# Substitutions in a minibinder against a Bradyrhizobium KTSC domain-containing protein

The target was a KTSC domain-containing protein from Bradyrhizobium.

Target sequence: MSHAQMSQAYVIEVSDRTAGIVVSDNRGFCFFSSDRAFDGLDGGYFGSARAAERAVRALLQQRRPAS

Starting binder: ELFKEKKVLLAEIPDERRYYKDEDGNNRTEAQIELSIYEGEDDDGNTVYLAEVKIIDAKTGDVLYEVALDPIKDEKLARKYLKLLYRVALRRVQ

This is the structural model for those sequences.
Amino acid sequence: MSHAQMSQAYVIEVSDRTAGIVVSDNRGFCFFSSDRAFDGLDGGYFGSARAAERAVRALLQQRRPAS
Amino acid sequence: ELFKEKKVLLAEIPDERRYYKDEDGNNRTEAQIELSIYEGEDDDGNTVYLAEVKIIDAKTGDVLYEVALDPIKDEKLARKYLKLLYRVALRRVQ
């Protein structure tokens, strides 16, 4: 029975800049922000790297909410 | 050949003792965080960099936890990502 935990990390980019990385574990993908614009998502869990990327992109669009 | 003999560009062990939390979060194991960047080549011969973090059992030297990124072509980005990998490891220790 293996005791070592190995996880894969993925880079999340928006508009040619790095927003952060996601790290997979047993609960999903955890986002680690490298840019202050995305700190609100830091530590959040997503179902995939693609889901984290969509959340990052949506956050940028929500910087100026309709009201 | 070059793929098989990765070159170590950076290996750093912070000078702080840590305690690794097991899968259940109930037990603590004395551990050290190791940060590494390796230089190698992809299938096309382009220079690539492998950033990774390990949590190592201080008594046995066993790897308790490891996170690595896919190969990256930009060394400055690999160094930036290593800082993020350190934060990942910090969530697994106390």

Every structure and effect on binding described here was predicted by computation, not measured.

## L77F

The first mutant replaced Leu77, a residue of the binder's helix with no stable target contact, with phenylalanine. It ranked level with the starting design, which was kept. The ring also failed to engage the target, although binder Val63 gained contact with target Ala4.

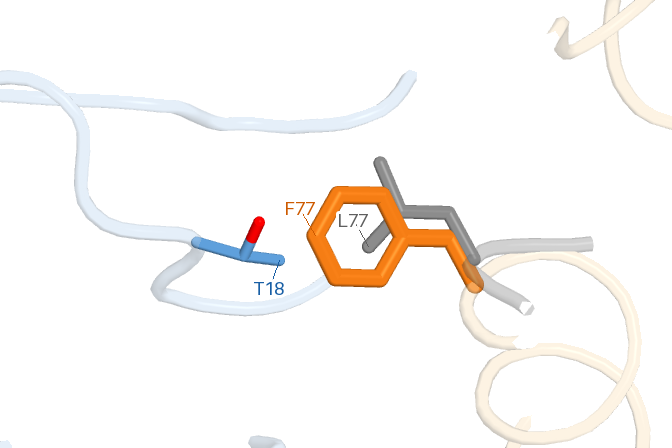
L77F near target Thr18, with the old side chain gray, the new one orange and target residues blue, as in all close-ups. In every panel, a dashed line is a polar contact in that particular model; the text counts only contacts that most of the models share.

## V63F, A68Q and R91K

Binder Val63, in a loop, grazed target Ala4. Ala68, on the binder's fifth strand, made a backbone hydrogen bond to target Ala9, and helical Arg91 lay against target Phe32. The ranking hardly moved, and the mutant was set aside. Gln68 extended the backbone pairing to target Ser7, and Lys91 added a salt bridge to target Asp42. Binder Leu84, however, left its usual partners, possibly offsetting these gains.

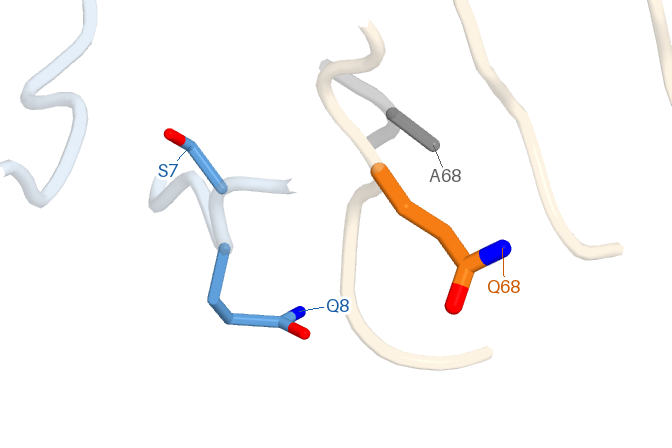
A68Q beside target Ser7 and Gln8.

## D70S, L84W, V88I and R92H

Binder Asp70, just past the strand, hydrogen-bonded to target Gln8. On the helix, Leu84 covered target Gly20, Ile21 and Ser34, Val88 met target Val23 and Phe32, and Arg92 hydrogen-bonded to target Gln5. This mutant ranked lower. Ser70 bonded to the backbone of target Ala9 and Trp84 kept the leucine's partners, but Ile88 lost Val23 and His92 only brushed Gln5. The larger side chains may have seated the helix less well.

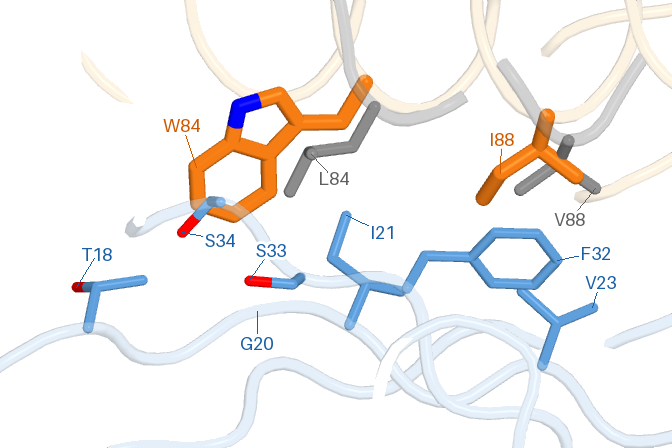
L84W and V88I among target Gly20, Ile21, Val23, Phe32 and Ser34.

## A68M

Binder Ala68, whose backbone paired with target Ala9, became methionine. The ranking was essentially unchanged, and alanine stayed. Met68 only skimmed target Ser7 and Ala9, suggesting that a longer side chain had little to grip here.

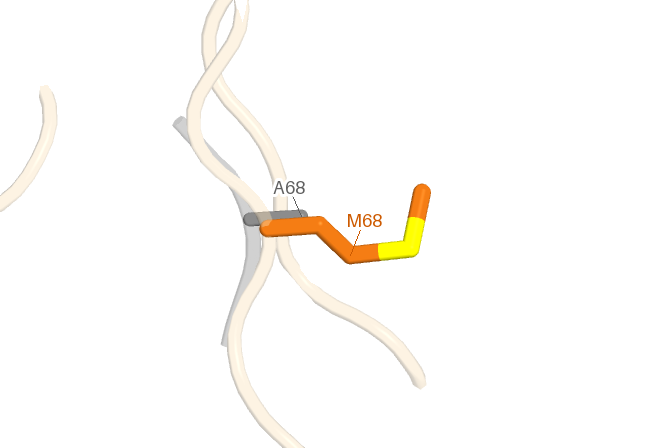
A68M, with no target residue near enough to draw.

## E23D, V63K, K80W and L85S

In the binder's loops, Glu23 rested against target Gln5 and Val63 grazed target Ala4. On its helix, Lys80 lay marginally against target Thr18 and Ser34, and Leu85 against target Ala9 and Ile21. The mutant ranked far lower and could not be placed reliably on the target. Serine may have removed useful hydrophobic surface at position 85, but no single substitution could be blamed.

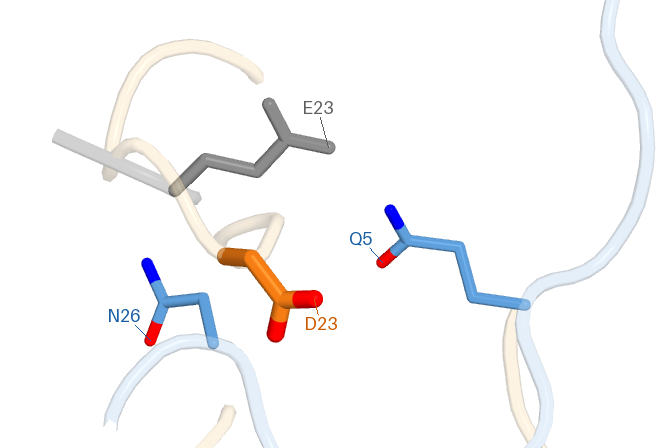
E23D near target Gln5 and Asn26.

## R91K

Binder Arg91, which lay against target Phe32, was changed to lysine alone. The mutant ranked about the same and was not adopted. Lys91 kept the ring contact, probably because both residues have a long aliphatic stem. Elsewhere, binder Leu64 lost its backbone bond to target Gln5, and binder Leu84 lost target Gly20 and Ser34.

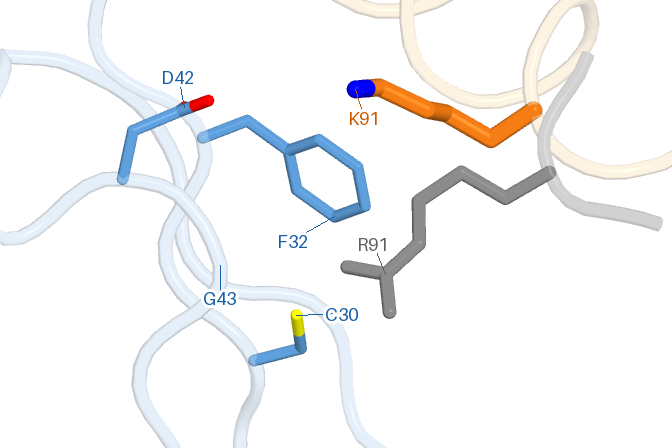
R91K with target Cys30, Phe32, Asp42 and Gly43.

## A68E, L84Y and L85Y

This mutant put a charge at binder Ala68, which paired with target Ala9. It also put tyrosines at Leu84, over target Gly20, Ile21 and Ser34, and at Leu85, which brushed target Ala9 and Ile21. It ranked far lower, with no dependable binding arrangement. Adjacent aromatic rings may have been too bulky for the space between helix and target, though the glutamate could also have contributed.

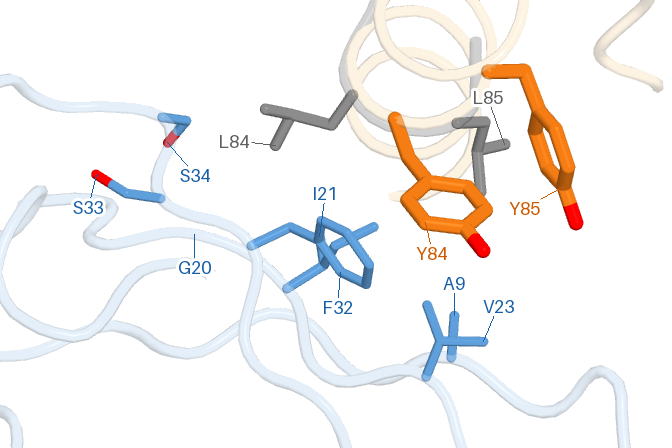
L84Y and L85Y facing target Ala9, Gly20, Ile21 and Ser34.

## L84W

Binder Leu84, covering target Gly20, Ile21 and Ser34, became tryptophan with no accompanying substitution. The result ranked lower. Trp84 touched target Thr18 and Ser34 but left Gly20 and Ile21, and the salt bridge to target Asp42 passed from binder Arg87 to Arg91. A glycine leaves a shallow hollow on a sheet, and leucine probably fitted this one better than the rigid indole.

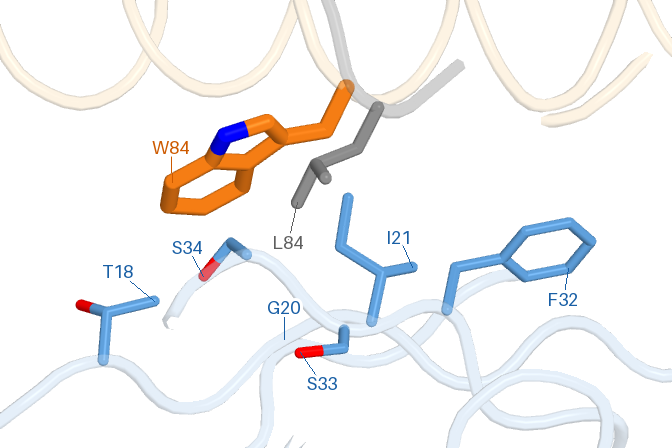
L84W near target Thr18, Gly20, Ile21 and Ser34.

## Y65R, L69V, L85M and R87E

On the binder's strand, Tyr65 contacted target Gln5 and Leu69 target Ala9. On the helix, Leu85 grazed target Ala9 and Ile21, while Arg87 bonded to the backbone of target Ser33 and formed a salt bridge with target Asp42. These substitutions together ranked lower. Val69 kept Ala9 and Met85 settled against Ile21, but Arg65 made only glancing contacts and Glu87 nothing lasting. Charge reversal near Asp42 was a plausible cause, even though binder Arg91 took over the salt bridge.

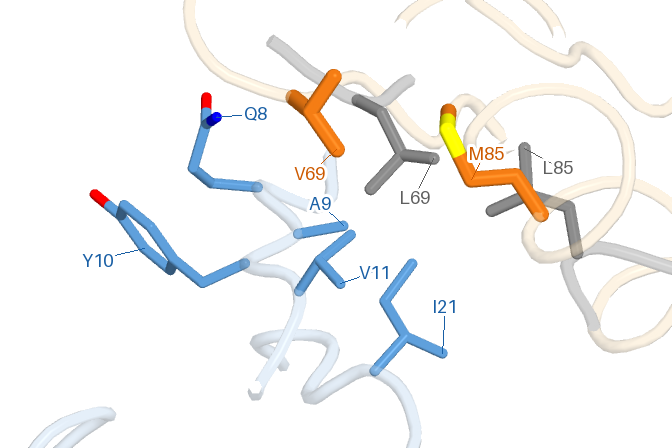
L69V and L85M with target Ala9, Tyr10, Val11 and Ile21.

## V88A

Binder Val88, on the helix face against target Val23 and Phe32, was shortened to alanine. The mutant ranked higher and became the best design so far. Ala88 retained both partners, and binder Leu85 now pressed against target Ile21. The smaller side chain probably let the helix settle more snugly, and alanine also suits a helix better than β-branched valine.

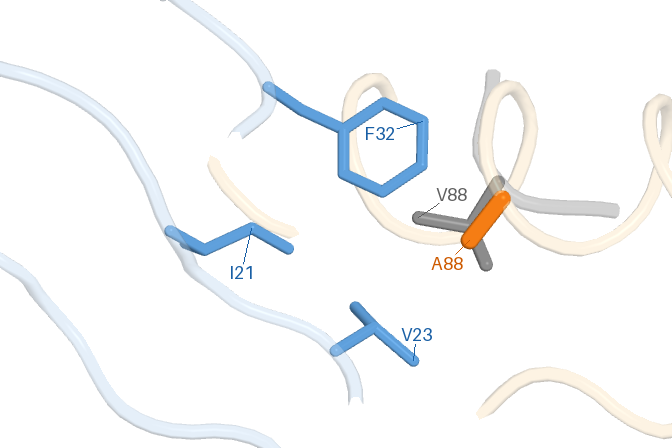
V88A opposite target Ile21, Val23 and Phe32.

## L69F, Y81V, L84F and A88G

In the V88A design, binder Leu69 contacted target Ala9, Tyr10, Val11 and Ile21, and Tyr81 lay against target Val11 and Thr18, hydrogen-bonding to the latter. Leu84 covered target Gly20, Ile21 and Ser34, and Ala88 met target Val23 and Phe32. Replacing them all ranked far lower and left the complex uncertain. The phenylalanines may have crowded the interface, while glycine may have weakened the helix.

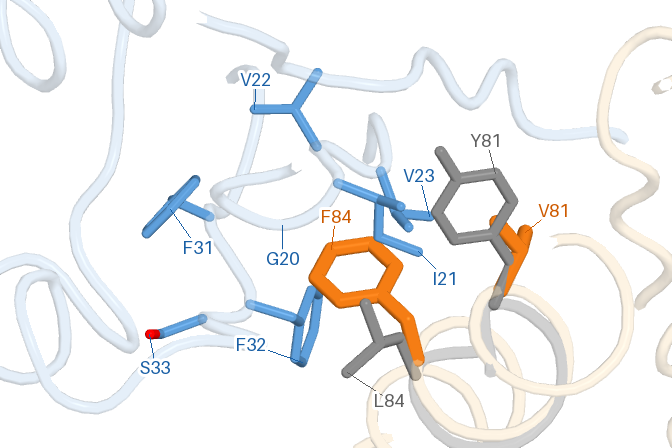
L84F and Y81V, laid onto the earlier design's pose, near target Gly20, Ile21 and Phe32.

## Y65L, K80S, L85Y and R92Y

Binder Tyr65 contacted target Gln5, Lys80 grazed target Ser34, Leu85 rested on target Ile21, and Arg92 now formed a salt bridge with target Asp25. The mutant ranked far below the best design so far, and no trustworthy placement emerged. Tyrosine at position 85 again accompanied a steep fall, consistent with crowding, although it was never tested alone.

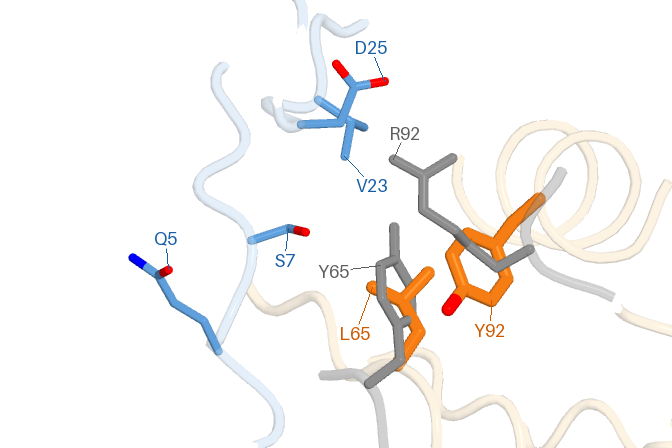
Y65L and R92Y near target Gln5, Ser7, Val23 and Asp25.

## L85F

Binder Leu85, against target Ile21, became phenylalanine. This single substitution ranked lower. Phe85 still touched Ile21, but binder Tyr81, a helical turn away, lost its packing and hydrogen bond with target Thr18. The ring may have nudged that part of the helix out of place.

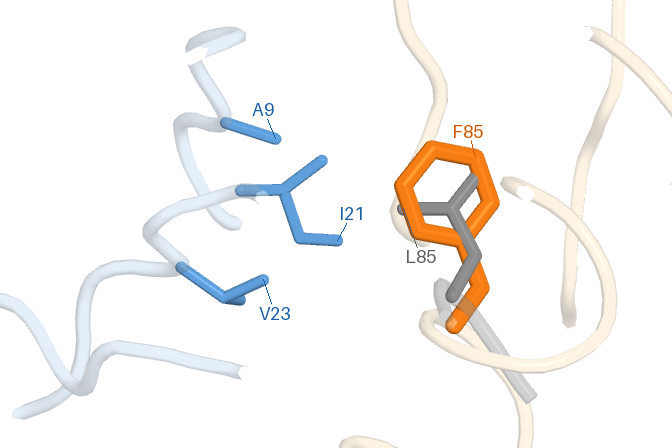
L85F with target Ala9, Ile21 and Val23.

## D62E, D70Q, Y81A and R92K

Binder loop residues Asp62 and Asp70 had no persistent target contacts in the V88A design. Tyr81 engaged target Val11 and Thr18, and Arg92 paired with target Asp25. The mutant ranked higher, and all its substitutions were carried forward.

Gln70 made a backbone hydrogen bond to target Ala9 and lay against target Tyr10. Binder Ala68 paired with target Ser7 and Ala9, and binder Leu77 reached target Val11. Glu62 only brushed target His3, Ala81 grazed target Ile21, and Lys92 had no regular partner. Removing the tyrosine may have allowed fuller strand pairing, but the gain belonged to the combination.

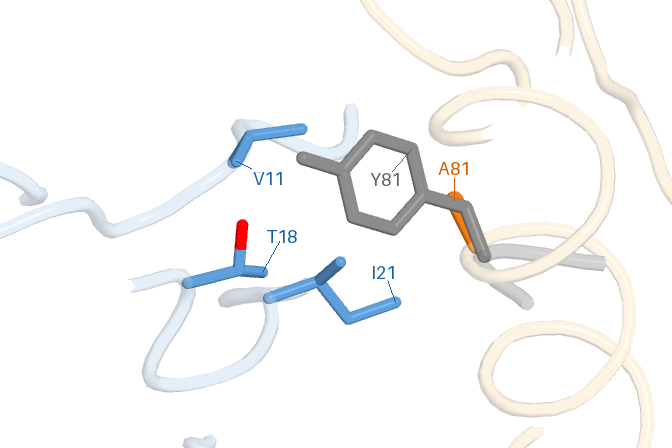
Y81A near target Val11, Thr18 and Ile21.

## E62R, E66G and L85F

Binder Glu62 brushed target His3, and Leu85 rested on target Ile21. Glu66, in the strand, contacted target Met6 and paired with the backbone of target Ser7. The ranking fell far lower. Arg62 made no lasting contact, and Phe85 touched Ala9 and Ile21 of the target. Gly66 bonded to the backbone of target Gln5 and Ser7 but lost Met6. A more flexible strand may have compounded the cost already seen for L85F.

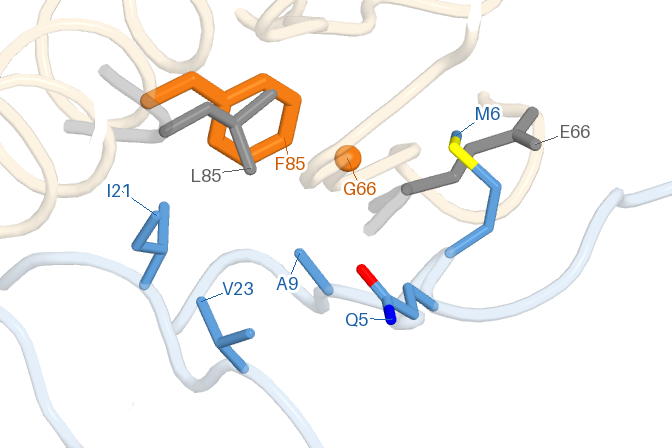
E66G and L85F with target Gln5, Met6, Ala9 and Ile21.

## L64F, V67L and A88K

On the binder's strand, Leu64 grazed target Ala4 and Val67 contacted target Ser7 and Val23, while helical Ala88 met target Phe32. This mutant ranked far lower. Phe64 gained a backbone bond to target Gln5, and Leu67 also reached target Gln8 and Ala9, but Lys88 only skimmed Val23 and Phe32. Binder Leu85 lost target Ile21, and binder Arg87 lost target Ser33 and Asp42. A long, charged residue at a site suited to alanine probably displaced the helix.

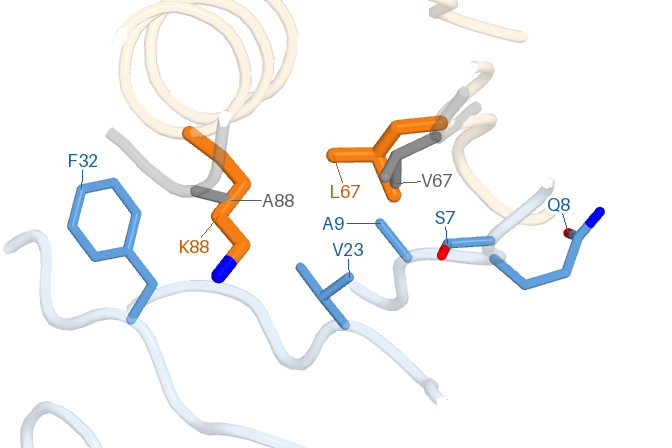
V67L and A88K among target Ser7, Ala9, Val23 and Phe32.

## A81R

Binder Ala81, lightly touching target Ile21, became arginine. Alone, this substitution ranked far lower. Arg81 reached target Val11 and formed a salt bridge with target Glu13, but binder Gln70 lost its backbone bond to target Ala9, and binder Leu77 lost target Val11 and Thr18. The new ion pair apparently did not repay the disruption around it.

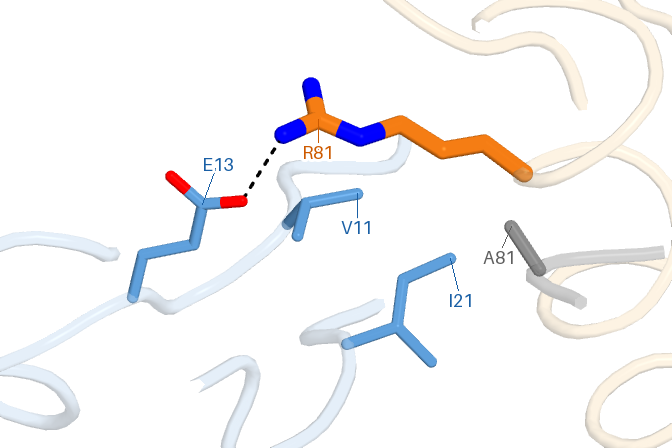
A81R with target Val11, Glu13 and Ile21.

## S36A

Ser36, on the binder's third strand and without a stable target contact, became alanine. The mutant ranked alongside the best design so far and was not retained. Ala36 likewise stayed out of the interface.

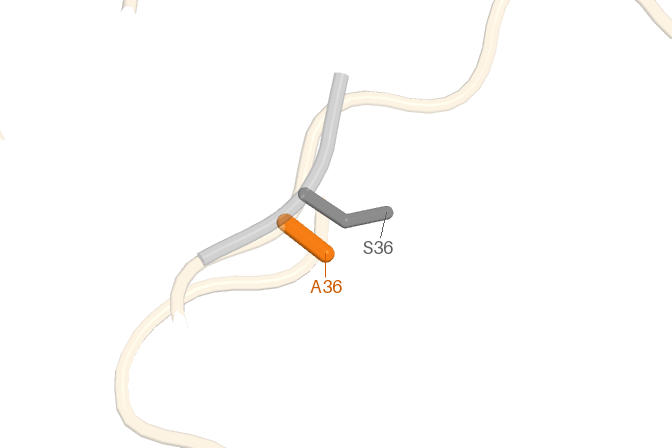
S36A, with no target residue close enough to show.

## E12Y, E66I and L77V

Glu12, on the binder's first strand, made no regular target contact. Binder Glu66 contacted target Met6 and paired with target Ser7, while Leu77 touched target Val11 and Thr18. The mutant ranked higher and was adopted. Ile66 kept Met6 and extended the backbone pairing to target Gln5, and binder Tyr65 gained a hydrogen bond to Ser7. Val77 kept Val11, and Tyr12 remained outside the interface. Isoleucine favors strands and suits a methionine neighbor, but its contribution was not isolated.

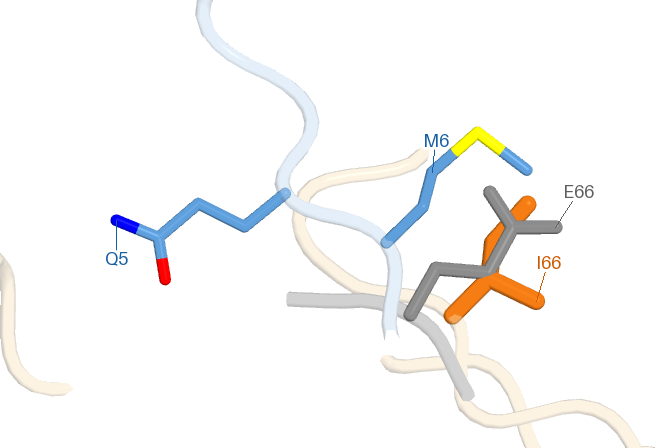
E66I beside target Gln5 and Met6.

## The resulting design and the target's preferences

The best design overall carried E12Y, D62E, E66I, D70Q, L77V, Y81A, V88A and R92K. It ranked far higher than the start, with a confidently predicted interface.

Final binder: ELFKEKKVLLAYIPDERRYYKDEDGNNRTEAQIELSIYEGEDDDGNTVYLAEVKIIDAKTGEVLYIVALQPIKDEKVARKALKLLYRAALRKVQ

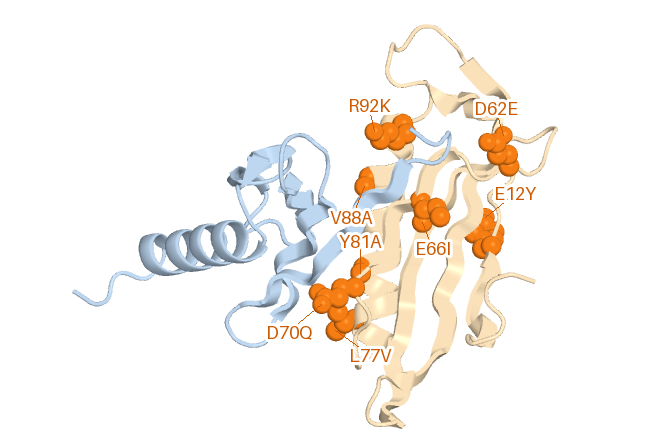
The final complex, with the target pale blue, the binder pale orange and side chains differing from the start as orange spheres.

The predictions favored a binder that extended the target's sheet, with binder positions 64, 66, 68 and 70 pairing through their backbones with target Gln5, Ser7 and Ala9. Tyr65, Ile66, Val67 and Leu69 supplied largely hydrophobic packing along this edge, and Gln70 met target Tyr10. Position 68 tolerated glutamine or methionine.

On the binder's helix, the predictions favored compact aliphatic residues: Val77 against target Val11, Leu84 over target Gly20, Ile21 and Ser34, Leu85 against Ile21, and Ala88 against target Phe32. Alanine at position 81 was preferred to arginine. Long, basic side chains suited the rim, where binder Arg87 engaged target Ser33 and Asp42, and binder Arg91 met target Phe32 and Tyr45.

The clearest features to avoid were tryptophan at binder position 84, phenylalanine at 85 and arginine at 81, each of which lowered the predicted ranking alone. Glycine at 66, glutamate at 87 and lysine at 88 were also suspect, though tested only in combination.